# Design review: a nanobody against a Sebaldella DUF5105 protein

This site mixes hydrophobic side chains with charged ones and exposed backbone, so a binder has to cover nonpolar surface while satisfying the polar groups beside it. The target is a DUF5105 domain-containing protein from Sebaldella, and the sequence may represent a single domain.

Target: MKKLLIFLTMFFLVMSCGKPSSQKAFENRMSDIKSADQIKAKELINSSDSPAVQKFENFYMNFFKKIEYKVLSAEEKGNESVLQVEIKAPNVLEPFIDIFKEGLSLAFSGATEEDMDKFFNDSMNNILESKDLNYMTGTVPVYMVKTDGDWEIDTEKSTDLFVYLTGGLSTFAQQ

Starting nanobody: QVQLQESGGGLVQPGGSLRLSCAASGTNLNQYPMGWYRQAPGKERELVASIYNTNVTSYAESVEGRFTISRDNVKNTLYLQMNSLKPEDTAMYYCRDIADDSWGQGTQVTVSS

This is the structural model for those sequences.
Amino acid sequence: MKKLLIFLTMFFLVMSCGKPSSQKAFENRMSDIKSADQIKAKELINSSDSPAVQKFENFYMNFFKKIEYKVLSAEEKGNESVLQVEIKAPNVLEPFIDIFKEGLSLAFSGATEEDMDKFFNDSMNNILESKDLNYMTGTVPVYMVKTDGDWEIDTEKSTDLFVYLTGGLSTFAQQ
Amino acid sequence: QVQLQESGGGLVQPGGSLRLSCAASGTNLNQYPMGWYRQAPGKERELVASIYNTNVTSYAESVEGRFTISRDNVKNTLYLQMNSLKPEDTAMYYCRDIADDSWGQGTQVTVSS
Repeated sequence: MKKLLIFLTMFFLVMSCGKPSSQKAFENRMSDIKSADQIKAKELINSSDSPAVQKFENFYMNFFKKIEYKVLSAEEKGNESVLQVEIKAPNVLEPFIDIFKEGLSLAFSGATEEDMDKFFNDSMNNILESKDLNYMTGTVPVYMVKTDGDWEIDTEKSTDLFVYLTGGLSTFAQQ
Repeated sequence: QVQLQESGGGLVQPGGSLRLSCAASGTNLNQYPMGWYRQAPGKERELVASIYNTNVTSYAESVEGRFTISRDNVKNTLYLQMNSLKPEDTAMYYCRDIADDSWGQGTQVTVSS
């Protein structure tokens, strides 16, 4: 058992040492996003008991688990790096637009808060489980910048990445 | 406001190719998600292809590998290259600004021997 653990540890260390630091930083950030911080989610539930806020958090926790990616290359030049990342993510923009429009119709028809909560809960749960769920797949540049010794994603340059990370919703964050 | 005008439809034999165009005004195609949709007689309108505010694309499984969505930011025009056309591709094709929910009037594509 100790020999297997030592072997696995040495195997992972060798793989890590073979990667550019900007690539490792990106992969660590993606790992954080996909694993979802359950302690952080629990704190938000306690401080804000809004069912709607909880449903969005739960939706994206499950959404991020469906993202698949692979770093194909990394070109570091000083404090800048460009990764080529193959990525696949659910397309949720159209479902969210449809849910919003139907929600407005229900509200104008006199739906109660209970009716609205049930509608949004059922609708959001159905997006990721739908057999008609569309996926976005492609290879995108991810721009990394080193600031004070730490590599970070350059969010202003990496707009293609955030289309995947939001399931198409990044267009609402612009302007 | 957003105005979309499709063109390039027509009659084509199976295995043929067409290129649809969608000229846009009142929006900037390189900043907003755009899509091609189709509606066959007696069927619901369906997404065929989308392109986001970047080079990210998505395709319906029935057209993947045969159709290519693209845009020309200088001409502010969206394209759909359709290759290896089949009779089941027969439909009215619509351009859409997805976030604004604006639609063109459509262009007919008919695939028949």

All structures and binding effects here are computed predictions, not experimental findings. Numbering runs sequentially along each chain and follows no antibody scheme. Every edit is to the binder, and each mutant is compared with the parent sequence, meaning the best design up to that point.

## Pro33 to Glu and Tyr52 to Asn

Pro33 in CDR1 rests on target Leu93 and Thr171. Tyr52 in CDR2 hydrogen-bonds to target Asn91 and covers Leu93, Met136, Val163 and Gly168. Once Glu and Asn replace them, the nanobody is predicted to become a far weaker binder.

No reliable pose emerges. Polar groups probably suit this largely nonpolar patch poorly, though neither edit can be blamed alone.

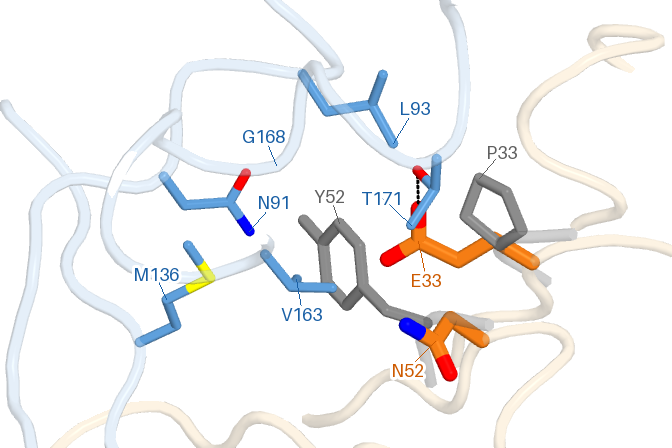
Pro33 to Glu and Tyr52 to Asn, old side chains gray and new ones orange, with target residues including Leu93, Met136 and Thr171 in blue. The close-ups each come from a single predicted structure, whose polar contacts are dashed; a bond that most other predictions lack is treated as absent in the text.

## Val56 to Asn and Asp101 to Phe

Val56 in CDR2 sits among target Met136, Asp160, Val163 and Tyr164, while Asp101 in CDR3 forms a salt bridge with target Lys101. Per the model, changing them to Asn and Phe probably lowers affinity sharply.

The mutant cannot be placed with confidence. It plausibly gives up both a hydrophobic contact and a charge pair.

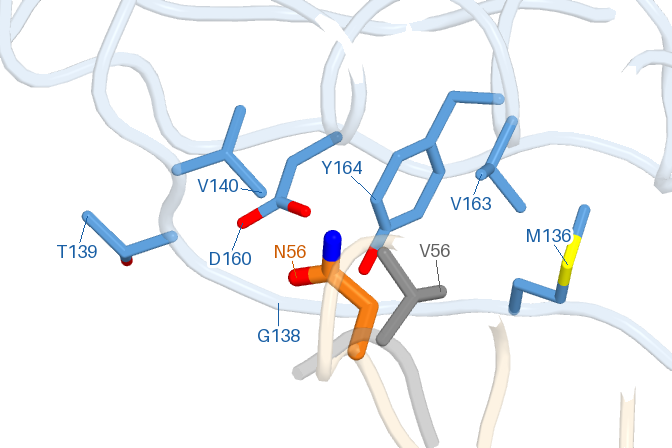
Val56 to Asn, laid onto the parent's pose near target Met136, Val163 and Tyr164.

## Thr54 to Arg and Val56 to Ile

Thr54 in CDR2 touches target Asp160, which also borders binder Val56. Versus the parent sequence, the mutant with Arg54 and Ile56 is predicted to be the weaker binder.

Its pose is uncertain, so no contacts are available to explain the loss.

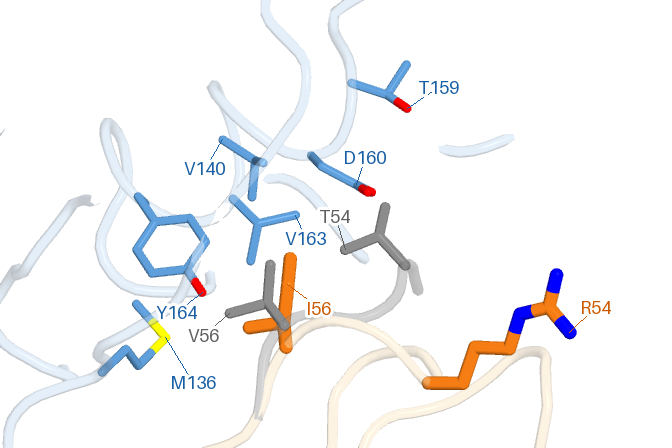
Thr54 to Arg and Val56 to Ile, with target Met136, Asp160 and Tyr164.

## Val56 to Ile

This edit alone adds one carbon to the valine lying against target Met136, Asp160, Val163 and Tyr164. Once it is introduced, modelled binding becomes neither appreciably tighter nor weaker, and the starting sequence remains the parent.

Ile56 keeps the same partners, suggesting room for a slightly larger aliphatic group. In the framework, Leu47 gains contact with target Glu94 and Asn134, while Tyr37 loses its hydrogen bond to target Glu94.

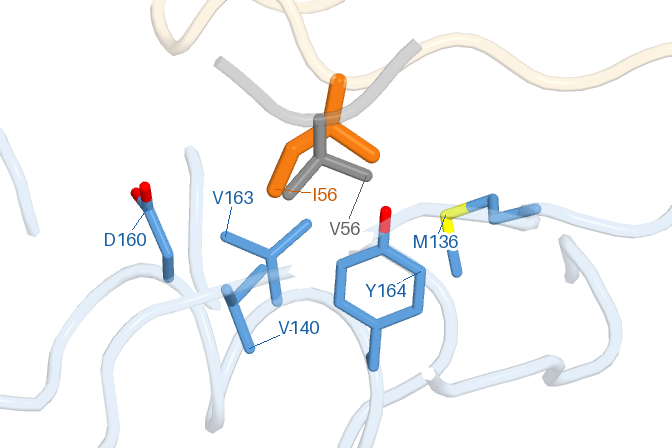
Val56 to Ile among target Met136, Asp160, Val163 and Tyr164.

## Tyr52 to Leu

Leucine removes the ring that spans target Leu93, Met136, Val163 and Gly168, along with the hydrogen bond to Asn91. Per the model, this edit probably boosts affinity, and it is carried forward.

Leu52 touches target Thr171, and the backbone of binder Leu47 gains a hydrogen bond to target Asn134. The binder loses Ser58's bond to target Tyr135 and Asp101's salt bridge. A smaller hydrophobic residue may let the interface settle differently, but the contacts alone do not explain the gain.

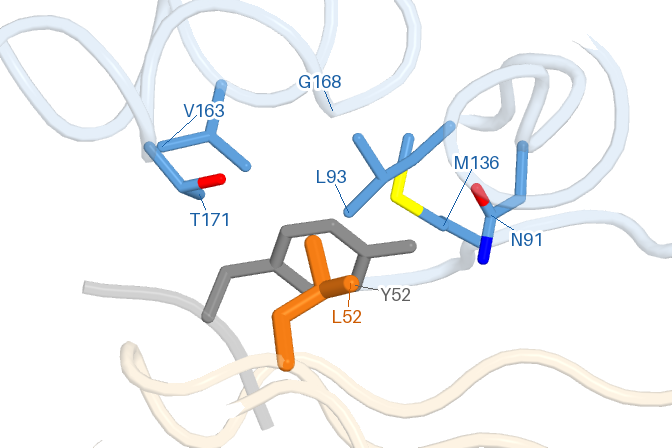
Tyr52 to Leu, with target Asn91, Leu93, Val163 and Thr171.

## Val56 to Ala

Val56 now contacts target Met136, Val163 and Tyr164. Versus the parent sequence, the alanine mutant is expected to be a much weaker binder.

The model finds no dependable pose. Since isoleucine is tolerated in the earlier background, a lone methyl group is probably too small to fill this spot.

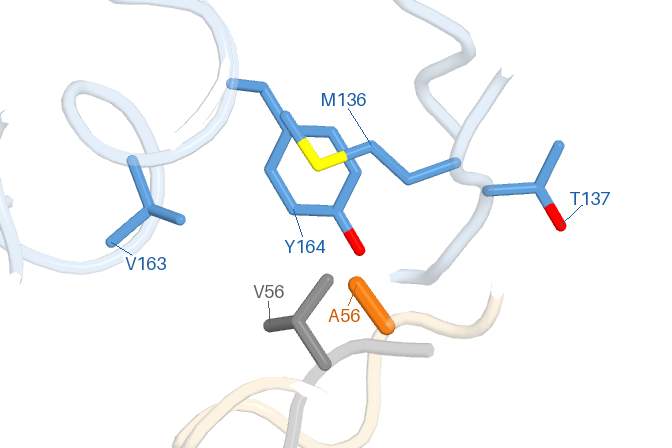
Val56 to Ala beside target Met136, Val163 and Tyr164.

## Thr54 to Arg

In this parent, Thr54 lies against target Thr171. With arginine introduced, predicted binding stays about the same, and threonine is kept.

Arg54 finds no lasting partner. Binder Asp101 regains its salt bridge, while backbone hydrogen bonds to target Asn134 and Lys101 disappear. Arg54 and Ile56 are thus each tolerated singly, so their earlier joint loss may reflect the combination or the Tyr52 background.

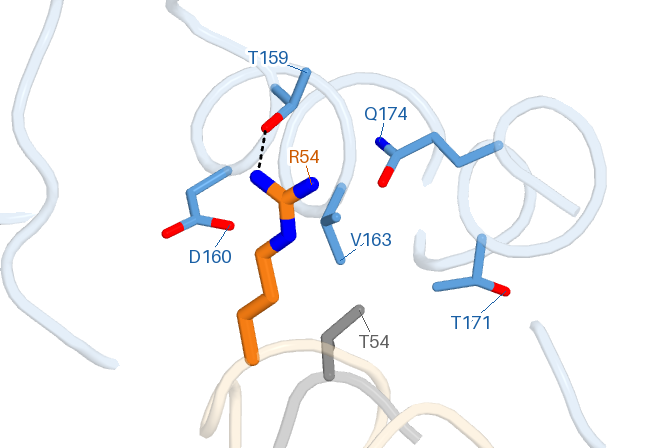
Thr54 to Arg near target Asp160, Thr171 and Gln174.

## Ser58 to Lys

Ser58 in CDR2 hydrogen-bonds to target Asn91 and fits against Tyr135 and Met136. Per the model, lysine here probably lowers affinity greatly.

No clear binding mode remains. A long, charged side chain likely cannot fit where serine approaches the target so closely.

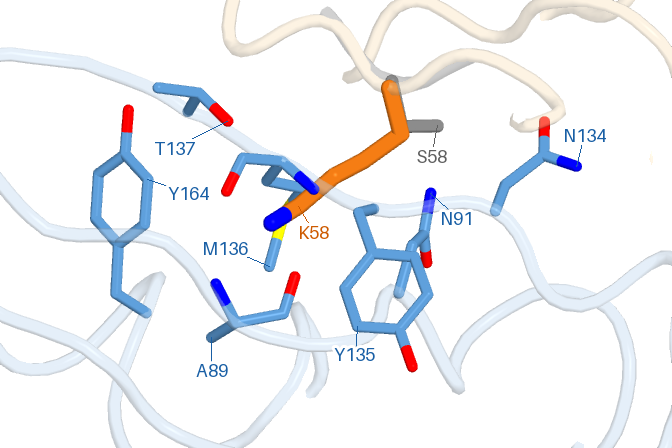
Ser58 to Lys, laid onto the parent's pose beside target Asn91, Tyr135 and Met136.

## Asn53 to Phe and Tyr59 to Gly

In CDR2, Asn53 grazes target Thr171, and Tyr59 pairs backbone to backbone with target Tyr135. Versus the parent sequence, the mutant with Phe53 and Gly59 is computed to be the weaker binder.

Phe53 rests on target Thr171, but Gly59 loses the backbone pairing, and two hydrogen bonds to target Asn134 also go. Glycine's flexibility may loosen this stretch, although the phenylalanine could contribute.

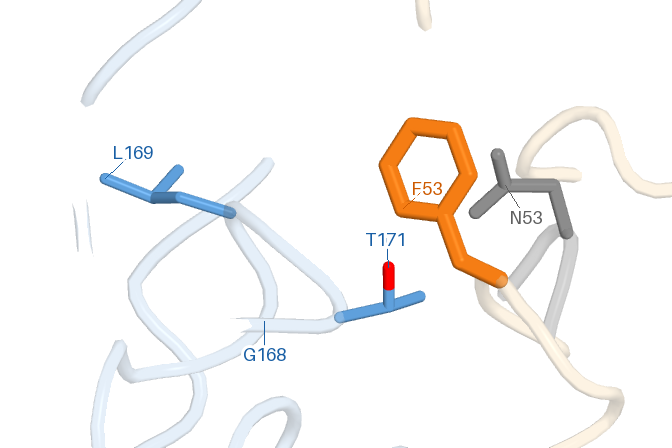
Asn53 to Phe near target Gly168, Leu169 and Thr171, with the parent laid onto the new pose.

## Tyr32 to Ala and Ala99 to Leu

Tyr32 in CDR1 has no persistent target contact, and Ala99 in CDR3 makes a backbone hydrogen bond to target Lys101. Once Ala32 and Leu99 are introduced, the nanobody becomes a tighter binder in the model. Both edits are carried forward.

Leu99 reaches target Ile97 and Phe172, binder Asp101 recovers its salt bridge, and Ala32 has no steady partner. The added hydrophobic contact is a plausible cause, but neither edit is tested alone.

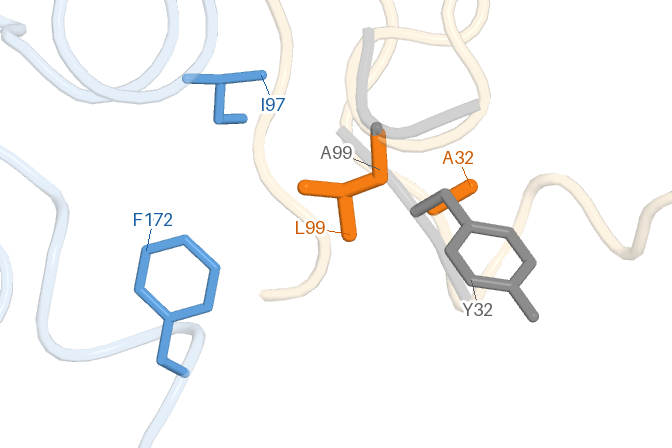
Tyr32 to Ala and Ala99 to Leu, with target Ile97 and Phe172.

## Tyr59 to Phe and Asp101 to Leu

Tyr59 bonds through its backbone to target Tyr135, and Asp101 pairs with target Lys101. Per the model, replacing them with Phe and Leu probably lowers affinity.

Phe59 preserves the backbone bond. Leu101 still touches the lysine but cannot pair with its charge, and binder Arg96 loses a salt bridge to target Asp98. Lost charge pairing seems the likelier cause, though the edits are not separated.

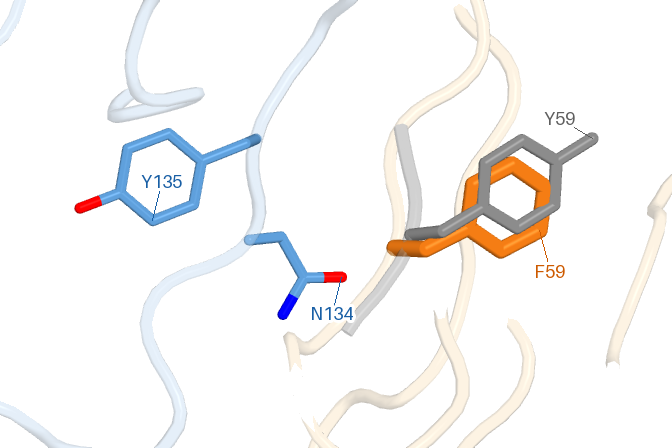
Tyr59 to Phe beside target Asn134 and Tyr135.

## Asn53 to Leu and Leu99 to Asp

Asn53 now contacts target Thr171, while Leu99 covers target Ile97 and Phe172. Versus the parent sequence, the mutant with Leu53 and Asp99 is predicted to bind about equally well, and it is not adopted.

Leu53 only brushes target Thr171. Asp99 trades hydrophobic packing for a backbone hydrogen bond to target Lys101, and binder Asp101 loses its salt bridge. Either the changes offset each other or those lost contacts matter less than they appear to.

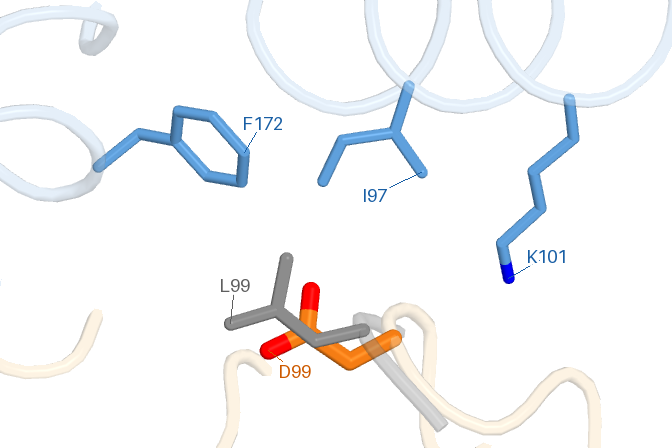
Leu99 to Asp, with target Ile97, Lys101 and Phe172.

## Asn53 to Gly

This edit removes the side chain lying against target Thr171. Once glycine is introduced, the nanobody is predicted to become a far tighter binder, and this mutant becomes the parent sequence.

The pose shifts, leaving Gly53 in light contact with target Asp160, Val163, Thr171 and Gln174. Binder Leu52 gains target Val163 and Gly168, binder Pro33 regains target Thr171, and binder Leu47 leaves target Asn134. Glycine's small size and backbone freedom probably let its neighbours seat better.

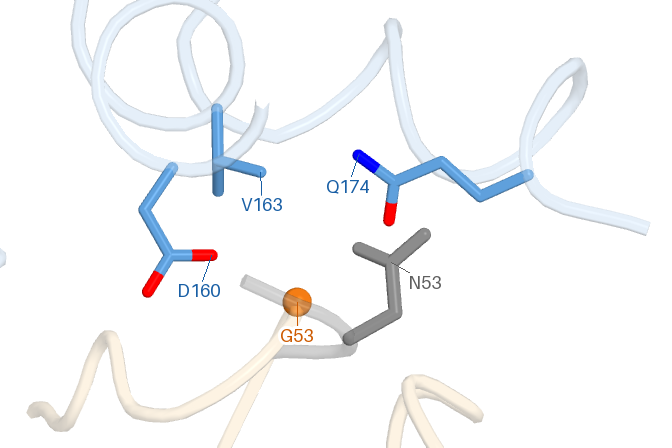
Asn53 to Gly near target Asp160, Val163 and Gln174, with the parent laid onto the new pose.

## Ile98 to Arg

Ile98 in CDR3 makes only glancing contact with target Leu93, Glu94 and Ile97. Per the model, arginine here probably causes a large drop in affinity.

Arg98 forms a salt bridge with target Glu94, but binder Leu52 loses target Gly168 and Thr171, and binder Ser58 loses its bond to target Asn134. The new charge pair apparently comes at the expense of the CDR2 fit.

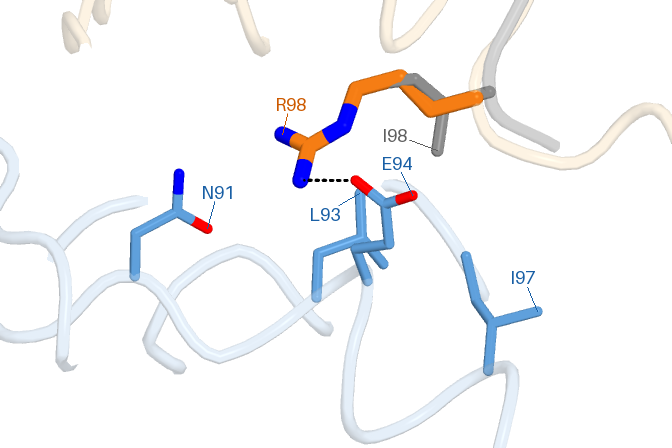
Ile98 to Arg beside target Leu93, Glu94 and Ile97.

## Gly53 to Trp

Gly53 skims target Asp160, Val163, Thr171 and Gln174. Versus the parent sequence, the tryptophan mutant is expected to be the weaker binder by far.

Trp53 lies on target Leu93 and Thr171, while binder Leu52 loses target Leu93 and Val163 and binder Pro33 loses target Thr171. The ring seems to displace its neighbours, supporting the idea that glycine helps by making room.

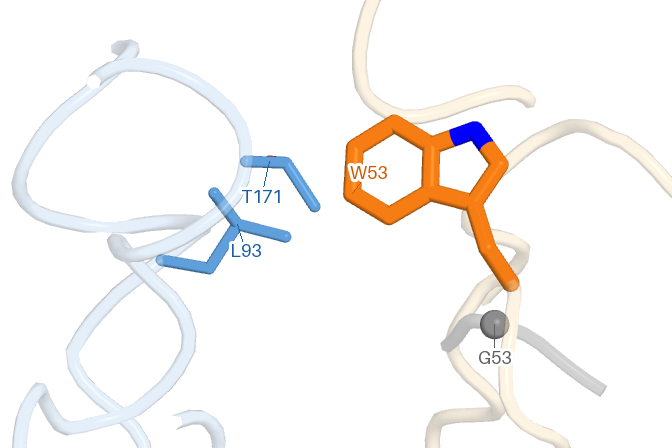
Gly53 to Trp near target Leu93 and Thr171, with the parent laid onto the new pose.

## Leu52 to Asp

Leu52 now nestles against target Leu93, Val163, Gly168 and Thr171. Once aspartate takes its place, computed binding becomes much weaker.

There is no trustworthy pose. Burying a carboxylate against this mostly nonpolar surface would strip away its water with little compensation, which probably accounts for the loss.

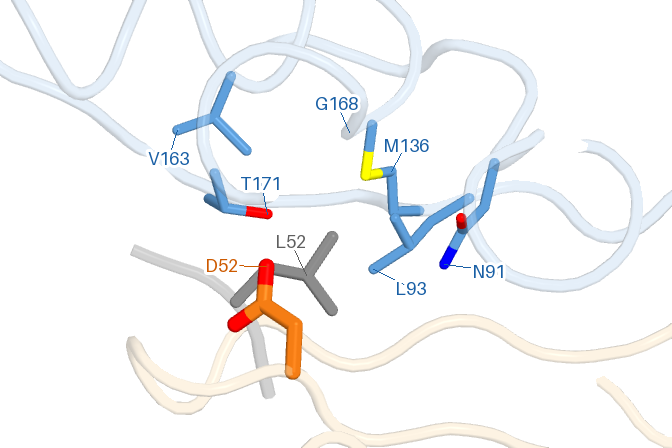
Leu52 to Asp among target Leu93, Val163, Gly168 and Thr171.

## Val56 to Trp

Val56 again touches target Met136, Asp160, Val163 and Tyr164. Per the model, tryptophan here probably lowers affinity.

Trp56 extends to target Val140 and Thr171 but leaves Met136. Binder Pro33 loses target Leu93 and Thr171, and binder Tyr37 no longer rests against target Glu94. The ring is likely too large to fit without disturbing the rest of the interface.

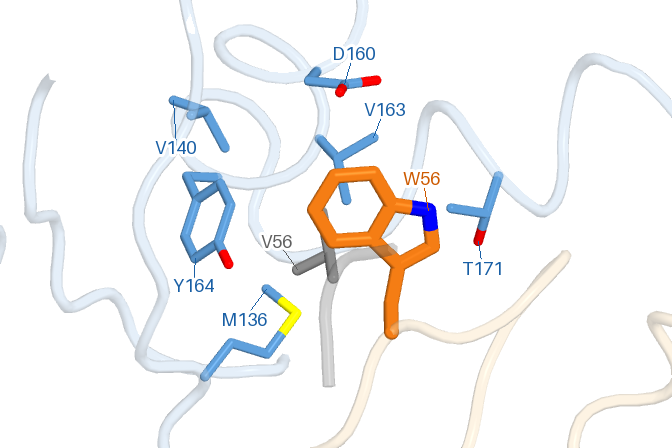
Val56 to Trp, with target Met136, Val140, Tyr164 and Thr171.

## Arg96 to Asp

Arg96 in CDR3 forms a salt bridge with target Glu94 while lying near the like charge of target Lys101. Versus the parent sequence, the aspartate mutant is predicted to be a far weaker binder.

Asp96 holds no stable target contact, and binder Ser58 and Tyr59 lose their hydrogen bonds to target Asn134. Arginine's attraction to the glutamate probably outweighs any repulsion from the lysine.

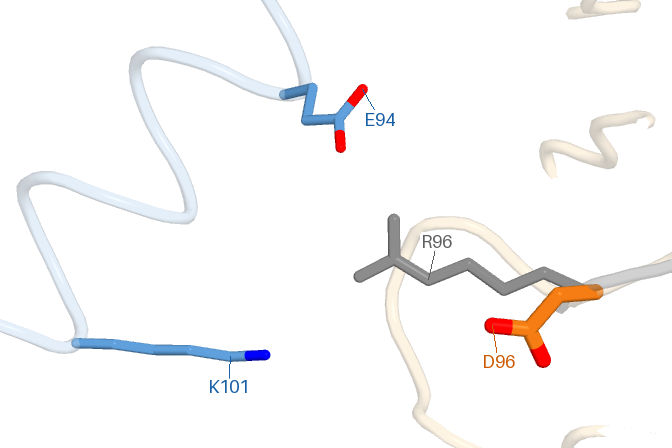
Arg96 to Asp, with target Glu94 and Lys101.

## Tyr32 to Ala, Tyr52 to Leu, Asn53 to Gly and Ala99 to Leu

The best design carries these four edits. It has a confidently modelled interface and is predicted to bind far better than the starting nanobody.

Final sequence: QVQLQESGGGLVQPGGSLRLSCAASGTNLNQAPMGWYRQAPGKERELVASILGTNVTSYAESVEGRFTISRDNVKNTLYLQMNSLKPEDTAMYYCRDILDDSWGQGTQVTVSS

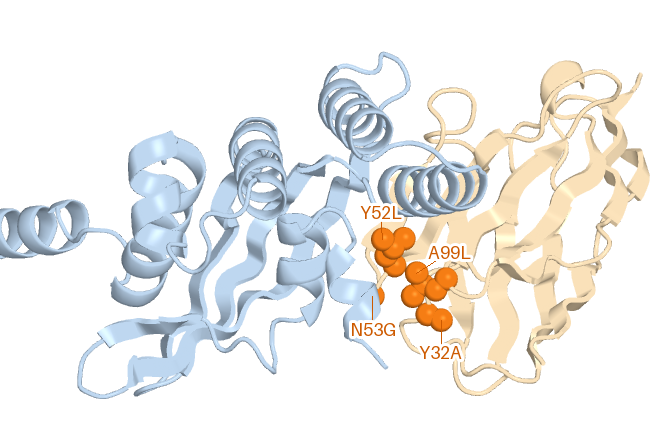
The whole final complex, target pale blue and binder pale orange, with side chains that differ from the start as orange spheres.

## What this target wants

The predictions favor a compact CDR2 over the hydrophobic surface formed by target Leu93, Met136, Val163 and Tyr164. On the binder, leucine at 52 does better than tyrosine and far better than aspartate. Glycine is preferred at 53, apparently because it lets Leu52 and Pro33 lie close against the target. Position 56 suits a medium aliphatic residue, valine or isoleucine, with both alanine and tryptophan disfavored.

Around this core, the predictions favor keeping the polar contacts. Binder Ser50, Ser58 and the Tyr59 backbone bond to target Asn91 or Asn134, and the backbone of binder Thr54 and Asn55 bonds to target Asp160. Binder Tyr37 and Arg96 engage target Glu94, and the positive charge at 96 looks especially valuable. The case is less firm for binder Asp101, paired with target Lys101, and for binder Leu99, which ends up against target Leu93 and Phe172.

The binder edits to avoid are acids at 52 or 96, tryptophan at 53 or 56, alanine at 56, lysine at 58 and arginine at 98. A new salt bridge or a broader aromatic contact is predicted to be a poor trade when it unseats Leu52 or Pro33.